Interviewer: A tryptophan in a loop, with its broad aromatic ring, stands out at this site. It belongs to the target, the ribosomal silencing factor RsfS from Bacteroidota.

The target sequence is: MIKNRNFENQLIVDAVVDSMKSKKAKNIVVMDFGRMRQMVCDYFVICQAANTPQAEAIADSIIYNLRHTPGLHPIGIEGRQNAEWILLDYGSVVVHVFQEKARQFYRIEDLWADAEFTHVAETD

The starting nanobody is: EVQLVESGGGLVQPGGSLRLSCAASGRTISNYAMAWFRQAPGQEREFVAGISWNGDETLYADSVRGRFTNSRDNSKNTLYLQMNSLRAEDTAVYYCAAGDRRSIFRGPIPGAYDYWGQGTLVTVSS

The two are predicted to dock like this:
Amino acid sequence: MIKNRNFENQLIVDAVVDSMKSKKAKNIVVMDFGRMRQMVCDYFVICQAANTPQAEAIADSIIYNLRHTPGLHPIGIEGRQNAEWILLDYGSVVVHVFQEKARQFYRIEDLWADAEFTHVAETD
Amino acid sequence: EVQLVESGGGLVQPGGSLRLSCAASGRTISNYAMAWFRQAPGQEREFVAGISWNGDETLYADSVRGRFTNSRDNSKNTLYLQMNSLRAEDTAVYYCAAGDRRSIFRGPIPGAYDYWGQGTLVTVSS
């Protein structure tokens, strides 16, 4: 059912964003690939960490929270060793936690510029 | 396992065009993300272009955007790079690479790809 896919994605995206906010991530962006048929995922959720400990904390928070609600495990985790760019793959949603240098160097938002962008308001 | 063979390299004048091909064998590329990288002497391997498994999404390095077109023909098991408006800075060995569908998420990184060709030389010189 198409409704089932949209509902599950929204739960995942919301939980990821909430986890990022709880760890004071900056520059949170949701990229929606919805009408880009044949993409292997539906969303990127991207944020920025100030340093390695914060990047790790953000990634750990996402993994912990998604395990509890809605009960998901990542199908892939990459980049945790140096934490400059951590990728958490949840299938329909792919999470990117960047430190600033890596985010500016790779500029993955520009590579996928046809996505629909939502810039999440930062917490004060 | 996938075997990749690049062809179509050669000597061309600035402003000229070349079309590179990457013929795959062993398995169909229909389930693989594909990419082109290049390496000039004394330089690190540089991302050029990426393409999703079905060809619907293409990614380009800033240095080639608007000049190069990456495409694939899954029925011929072949990846193409059309290179127009060539410059001396485009001189390099060009490599074809393949990885699973999800490799595209880290497409600019050589380590995202499992299979590589041996390369084809492109020389842009007057």

Numbering is sequential along each chain. What do we know at the outset?

Designer: The starting nanobody has no reliable pose. All structures and binding effects here come from computation rather than experiment. Each candidate is built on the incumbent, the best design so far, and compared with it.

Interviewer: What happens with tryptophan in place of Glu57 in the binder's CDR2, and methionine in place of Pro108 in CDR3?

Designer: The pair is predicted to be advantageous and becomes the incumbent. A pose emerges, with Trp57 against the target's Met36 and hydrogen-bonded to its Arg37 backbone. Met108 lies against the target's Trp85, Tyr106 and Leu111. Both swaps offer nonpolar surface to hydrophobic partners, though their contributions can't be separated.

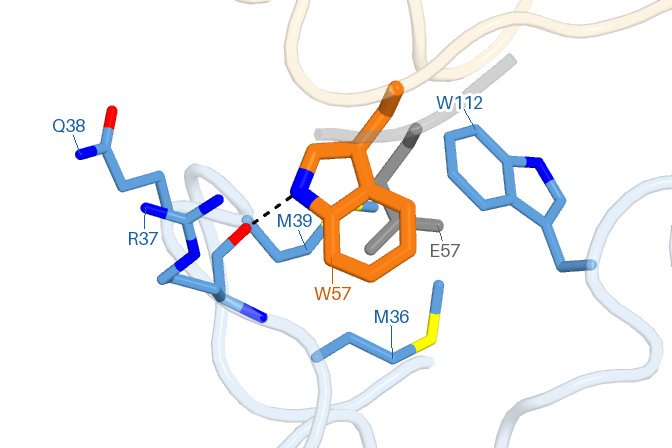
Tryptophan in place of Glu57 near the target's Met36 and Arg37, with the old side chain gray, the new one orange and target residues blue. Dashes in these pictures mark polar contacts in a single prediction; the text goes by what most predictions agree on, which may be fewer bonds.

Interviewer: And valine in place of Trp57, with isoleucine in place of Phe105 in CDR3?

Designer: These are expected to enhance affinity, and both carry forward. Val57 gives up the hydrogen bond but touches the target's Met36 and Trp112, that loop tryptophan. Ile105 keeps the target's Val40, Phe44 and Val94 while releasing Met39 and Cys41, and binder Ile104 now reaches Val40. Smaller branched side chains may let the loops settle better.

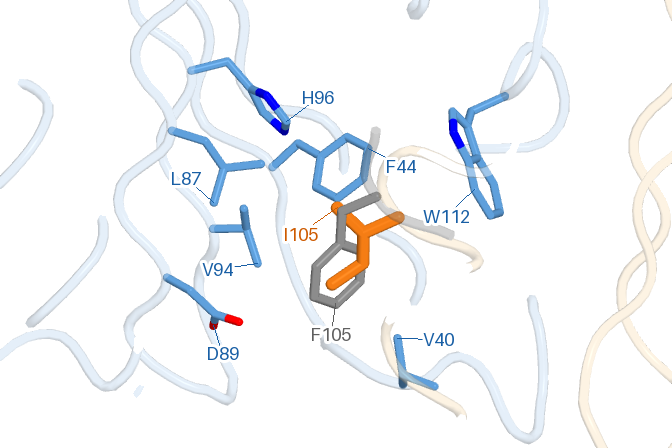
Isoleucine in place of Phe105, with target Val40, Phe44 and Val94.

Interviewer: What about tyrosine in place of Asn54 and valine in place of Ile104?

Designer: That candidate is predicted to be damaging. In CDR2, Tyr54 still touches the target's Gln38 but lacks asparagine's hydrogen bond to it. In CDR3, Val104 retains the target's Val40 and Trp112. Added bulk at 54 or a looser fit at 104 could be responsible.

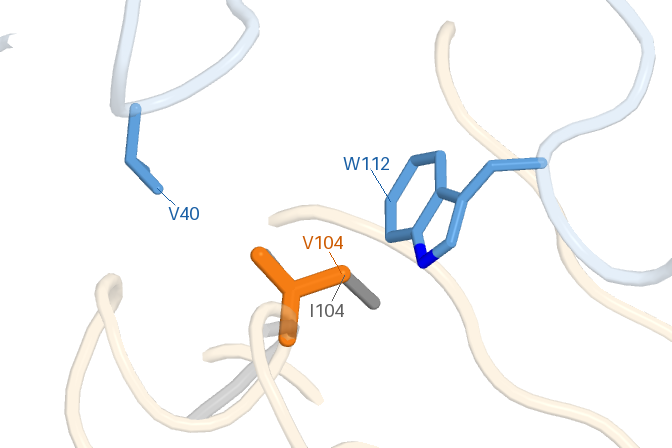
Valine in place of Ile104, with target Val40 and Trp112.

Interviewer: Glutamine in place of Asn54, and proline in place of Leu59?

Designer: Together they are expected to reduce affinity. Gln54 preserves the hydrogen bond to the target's Gln38. Leu59, in CDR2, spans the target's Leu111 and Trp112, whereas proline reaches only Leu111. Its short reach and constrained backbone make it a plausible cause.

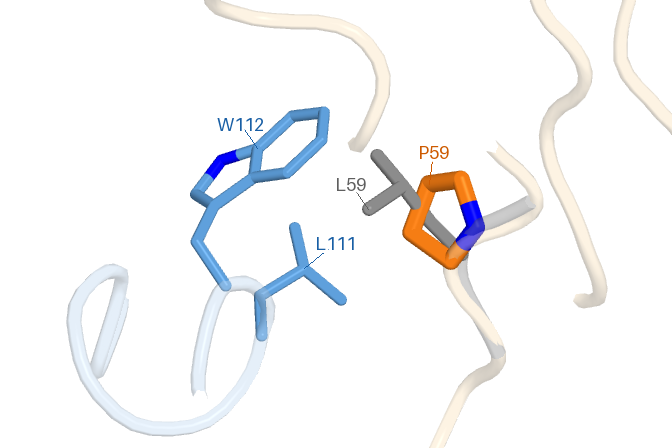
Proline in place of Leu59, with target Leu111 and Trp112.

Interviewer: How do tyrosine in place of Asp56 and leucine in place of Arg102 fare?

Designer: They are predicted to be severely damaging, leaving no dependable pose. In the incumbent, CDR2's Asp56 touches the target's Gln38. CDR3's Arg102 forms a salt bridge with the target's Asp89 and hydrogen bonds to the backbone of Val40 and Gly91. A leucine side chain can supply neither, though the tyrosine may also contribute.

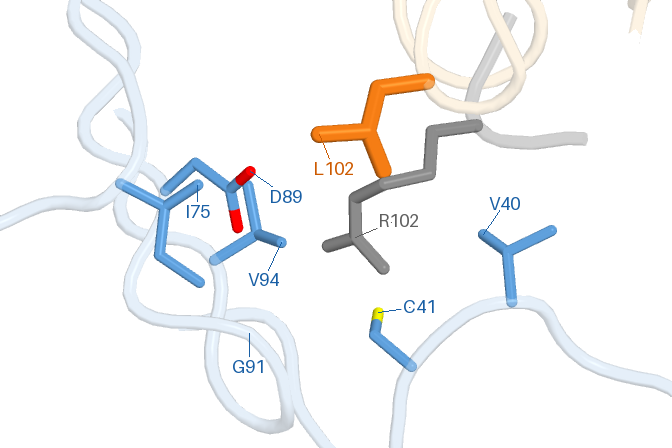
Leucine in place of Arg102, with target Val40, Asp89 and Gly91.

Interviewer: Suppose we take alanine in place of Asn54 and threonine in place of Asp56.

Designer: Those are predicted to be advantageous, giving a new incumbent. Ala54 stays against the target's Gln38 without a hydrogen bond, so that bond appears dispensable. Where aspartate touches Gln38, Thr56 rests on the target's Arg37 and bonds to its backbone. Threonine offers both a hydroxyl and a methyl, which may suit this loop.

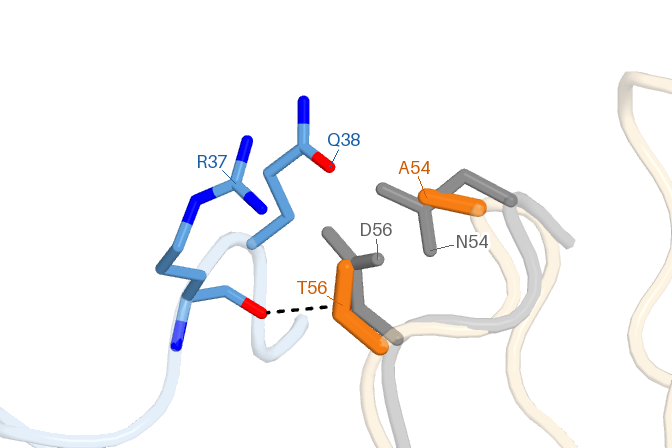
Threonine in place of Asp56 and alanine in place of Asn54, with target Arg37 and Gln38.

Interviewer: What does asparagine in place of Ser52 do?

Designer: This single CDR2 swap is expected to enhance affinity, and the incumbent adopts it. Serine has no consistent target contact, while the longer amide hydrogen-bonds to the backbone of the target's Gln38. Binder Thr56 also gains a bond to Gln38, suggesting that the loop is better seated.

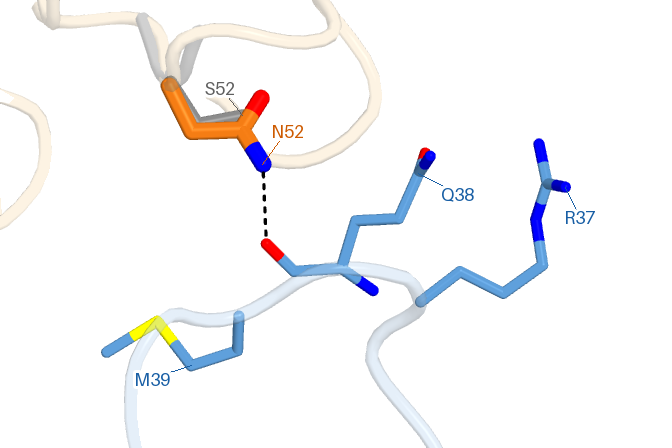
Asparagine in place of Ser52, with target Arg37, Gln38 and Met39.

Interviewer: And valine in place of Thr56, with valine in place of Ile109?

Designer: Expected affinity is sharply reduced, and the pose becomes uncertain. Valine has threonine's shape but no hydroxyl to bond with the target's Arg37 or Gln38. In CDR3, the other swap shortens a side chain that lies against the target's Trp85 and Tyr106. Either could matter.

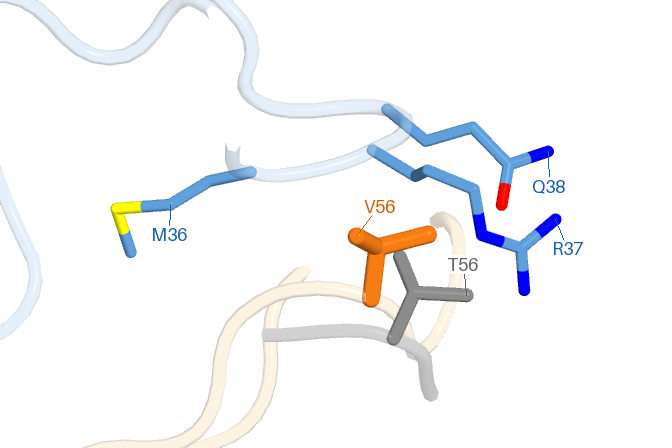
Valine in place of Thr56, laid onto the earlier design's pose, with target Arg37 and Gln38.

Interviewer: Tyrosine in place of Trp53, and leucine in place of Thr56?

Designer: The combination is predicted to be damaging. Both CDR2 residues touch the target's Gln38, but Trp53's bond to its backbone disappears, along with Thr56's bonds and its contact with the target's Arg37. The binder's framework Phe47 also leaves the target's Leu111. Nonpolar contact alone seems a poor substitute along this loop.

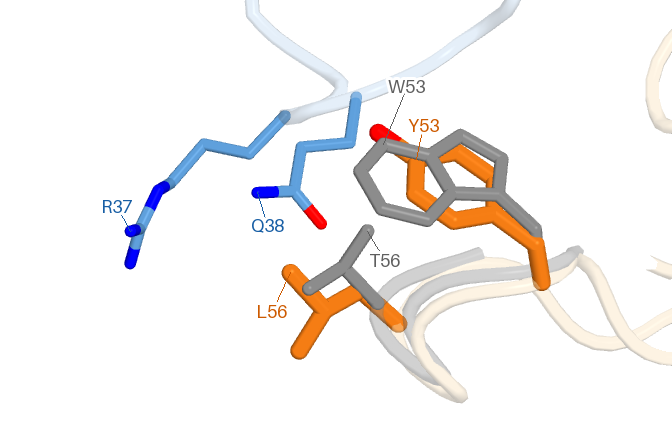
Leucine in place of Thr56 and tyrosine in place of Trp53, with target Arg37 and Gln38.

Interviewer: What of glutamine in place of Thr56 and asparagine in place of Ile105?

Designer: They are expected to reduce affinity greatly, with no trustworthy pose. Asparagine brings a polar amide to the position facing the target's hydrophobic Val40, Phe44 and Val94, where shedding water is probably costly. Glutamine may also be too long to reproduce threonine's hydrogen bonds.

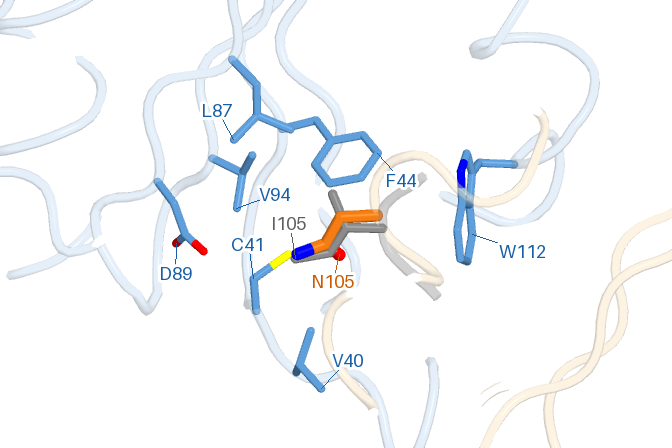
Asparagine in place of Ile105, with target Val40, Phe44 and Val94.

Interviewer: How about phenylalanine in place of Leu59 and serine in place of Ile109?

Designer: The prediction is that they are highly damaging. Phe59 keeps the target's Leu111 and Trp112, but small, polar Ser109 lets go of Trp85 and Tyr106. Binder residues 54, 56 and 57 also lose contacts with the target's loop. Lost hydrophobic cover at 109 or crowding at 59 might unsettle the interface.

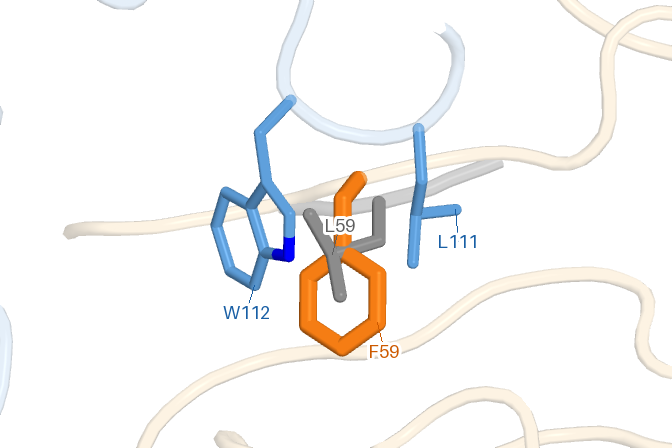
Phenylalanine in place of Leu59, with target Leu111 and Trp112.

Interviewer: And isoleucine in place of Leu59, alone?

Designer: It is predicted to be tolerated, with no clear gain, so leucine stays. Isoleucine covers the same target residues, Leu111 and Trp112, although binder Thr56 no longer rests against the target's Arg37. Similar size and hydrophobicity seem sufficient.

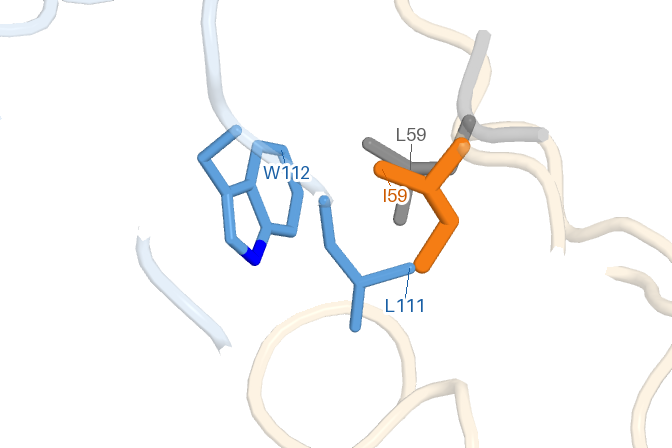
Isoleucine in place of Leu59, with target Leu111 and Trp112.

Interviewer: What follows from lysine in place of Asn52?

Designer: A large reduction in affinity is expected. Lysine abandons the target's Gln38 backbone for Trp112, and the pose shifts. Binder Arg101 gains contacts with the target's Val40 and Asp89, including a salt bridge, but Thr56 loses Arg37 and Phe47 loses Leu111. The long, charged chain apparently doesn't fit where the short amide does.

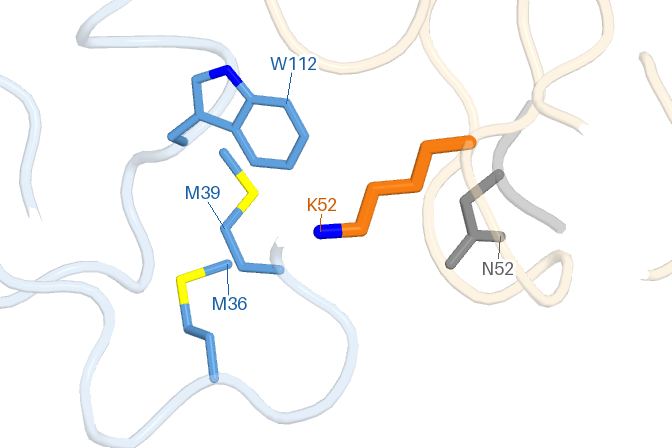
Lysine in place of Asn52, with the old binder laid onto the new pose, beside target Met36, Met39 and Trp112.

Interviewer: Glutamine in place of Arg101, and leucine in place of Ile104?

Designer: This CDR3 pair is predicted to be very damaging, and no convincing pose remains. Arg101 only grazes the target's Val40, while Ile104 lies against Val40 and Trp112. Those contacts don't explain so large a drop, though lost charge or altered branching might disturb the loop.

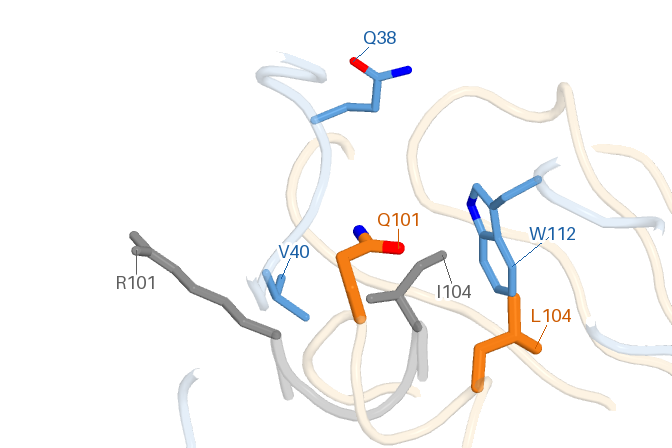
Leucine in place of Ile104 and glutamine in place of Arg101, with target Gln38, Val40 and Trp112.

Interviewer: What about tyrosine in place of Met108 and valine in place of Ile109?

Designer: They are expected to reduce affinity substantially. Tyr108 keeps methionine's current target partners, Trp85, Ile108 and Leu111, and adds Tyr106. Val109 retains the target's Trp85 and Tyr106, while binder Leu59 loses Leu111. The contacts offer little explanation, but both candidates containing Val109 fare poorly, making it a suspect.

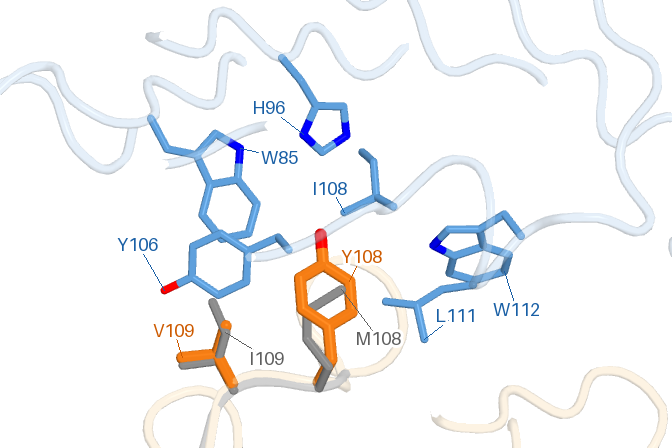
Tyrosine in place of Met108 and valine in place of Ile109, with target Trp85, Tyr106, Ile108 and Leu111.

Interviewer: Lysine in place of Arg101, and valine in place of Met108?

Designer: These are predicted to be tolerated, leaving the incumbent unchanged. Lysine keeps the positive charge and the faint contact with the target's Val40. Val108 holds the target's Trp85 and trades Ile108 and Leu111 for Tyr106, while binder Thr56 loses some contact with Arg37. Methionine's full reach appears optional.

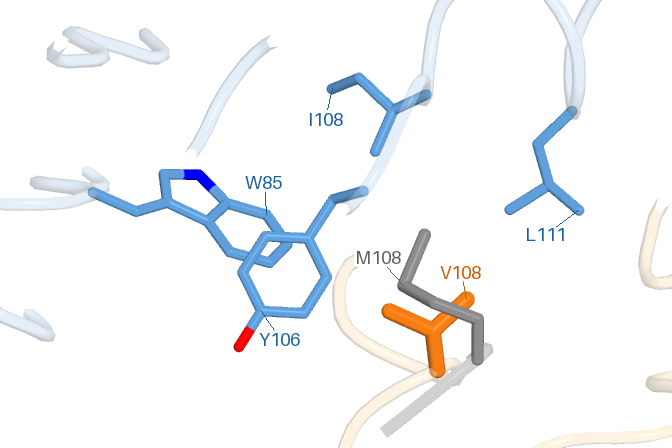
Valine in place of Met108, with target Trp85, Tyr106, Ile108 and Leu111.

Interviewer: And serine in place of Ala54, with histidine in place of Ile105?

Designer: That pairing is predicted to be strongly damaging. Ser54 gains a hydrogen bond to the target's Gln38, and His105 adds Cys41 to isoleucine's partners. However, binder Thr56 loses its Gln38 bond and its packing against Arg37, and Ile104 leaves Val40. Like asparagine, histidine may be too polar for this hydrophobic patch.

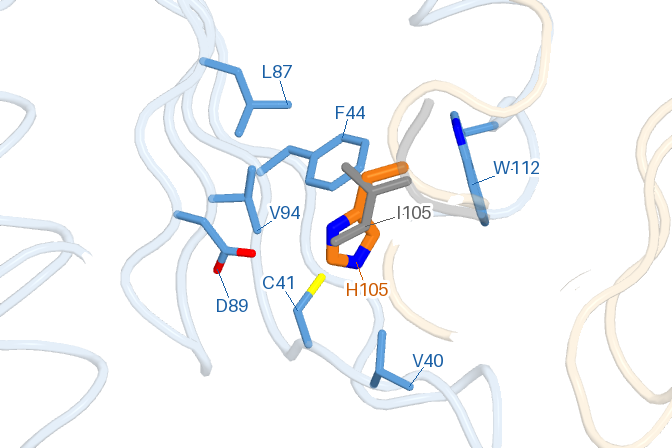
Histidine in place of Ile105, with target Val40, Cys41, Phe44 and Val94.

Interviewer: What happens with histidine in place of Arg102?

Designer: Affinity is expected to be greatly reduced. Shorter and mostly neutral, histidine only brushes the target's Val40 and Asp89, losing the salt bridge and both backbone bonds. Binder Thr56 also loosens its hold on the target's loop. As a lone swap, this points to arginine's reach and charge as an anchor.

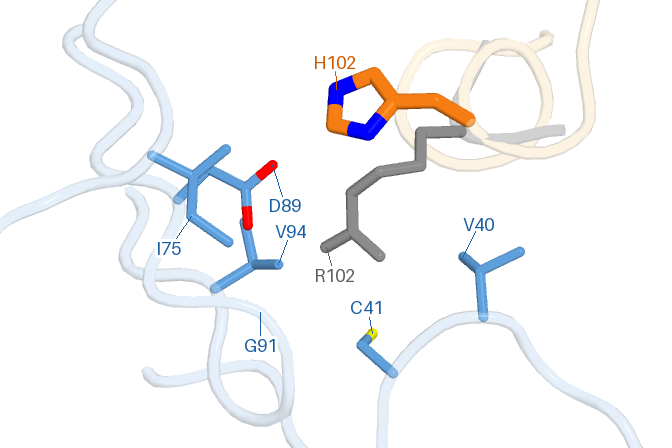
Histidine in place of Arg102, with target Val40, Asp89 and Gly91.

Interviewer: Which design is best overall?

Designer: The one carrying Asn52, Ala54, Thr56, Val57, Ile105 and Met108. It is predicted to bind far better than the start, with a confidently modelled interface.

Its sequence is: EVQLVESGGGLVQPGGSLRLSCAASGRTISNYAMAWFRQAPGQEREFVAGINWAGTVTLYADSVRGRFTNSRDNSKNTLYLQMNSLRAEDTAVYYCAAGDRRSIIRGMIPGAYDYWGQGTLVTVSS

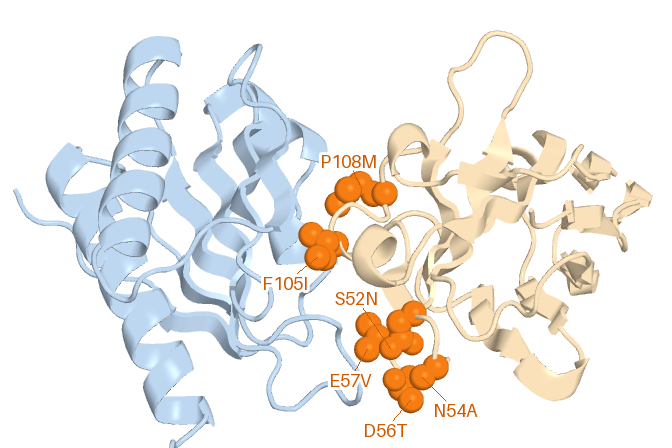
The final complex, target pale blue and binder pale orange, with side chains that differ from the start as orange spheres.

Interviewer: So what does this target want from a binder?

Designer: The predictions favor arginine at binder position 102, pairing with the target's Asp89 and nearby backbone. Along the target's Arg37 and Gln38, they favor hydrogen bonds from Asn52, Trp53 and Thr56, with a small alanine at 54.

Much of the rest is hydrophobic. Binder Val57, Ile104 and leucine or isoleucine at 59 gather around the target's Trp112, and Ile105 covers its Val40, Phe44 and Val94. Ile109 and methionine or valine at 108 meet the target's Trp85. The binder's Phe47, Arg106 and Asp62 also make contacts, the last a salt bridge to the target's Arg107, but are untested.

The clearest swaps to avoid are lysine at 52 and histidine at 102. On the weaker evidence of paired swaps, the predictions also discourage polar residues at 105, smaller ones at 109, and replacing the threonine at 56.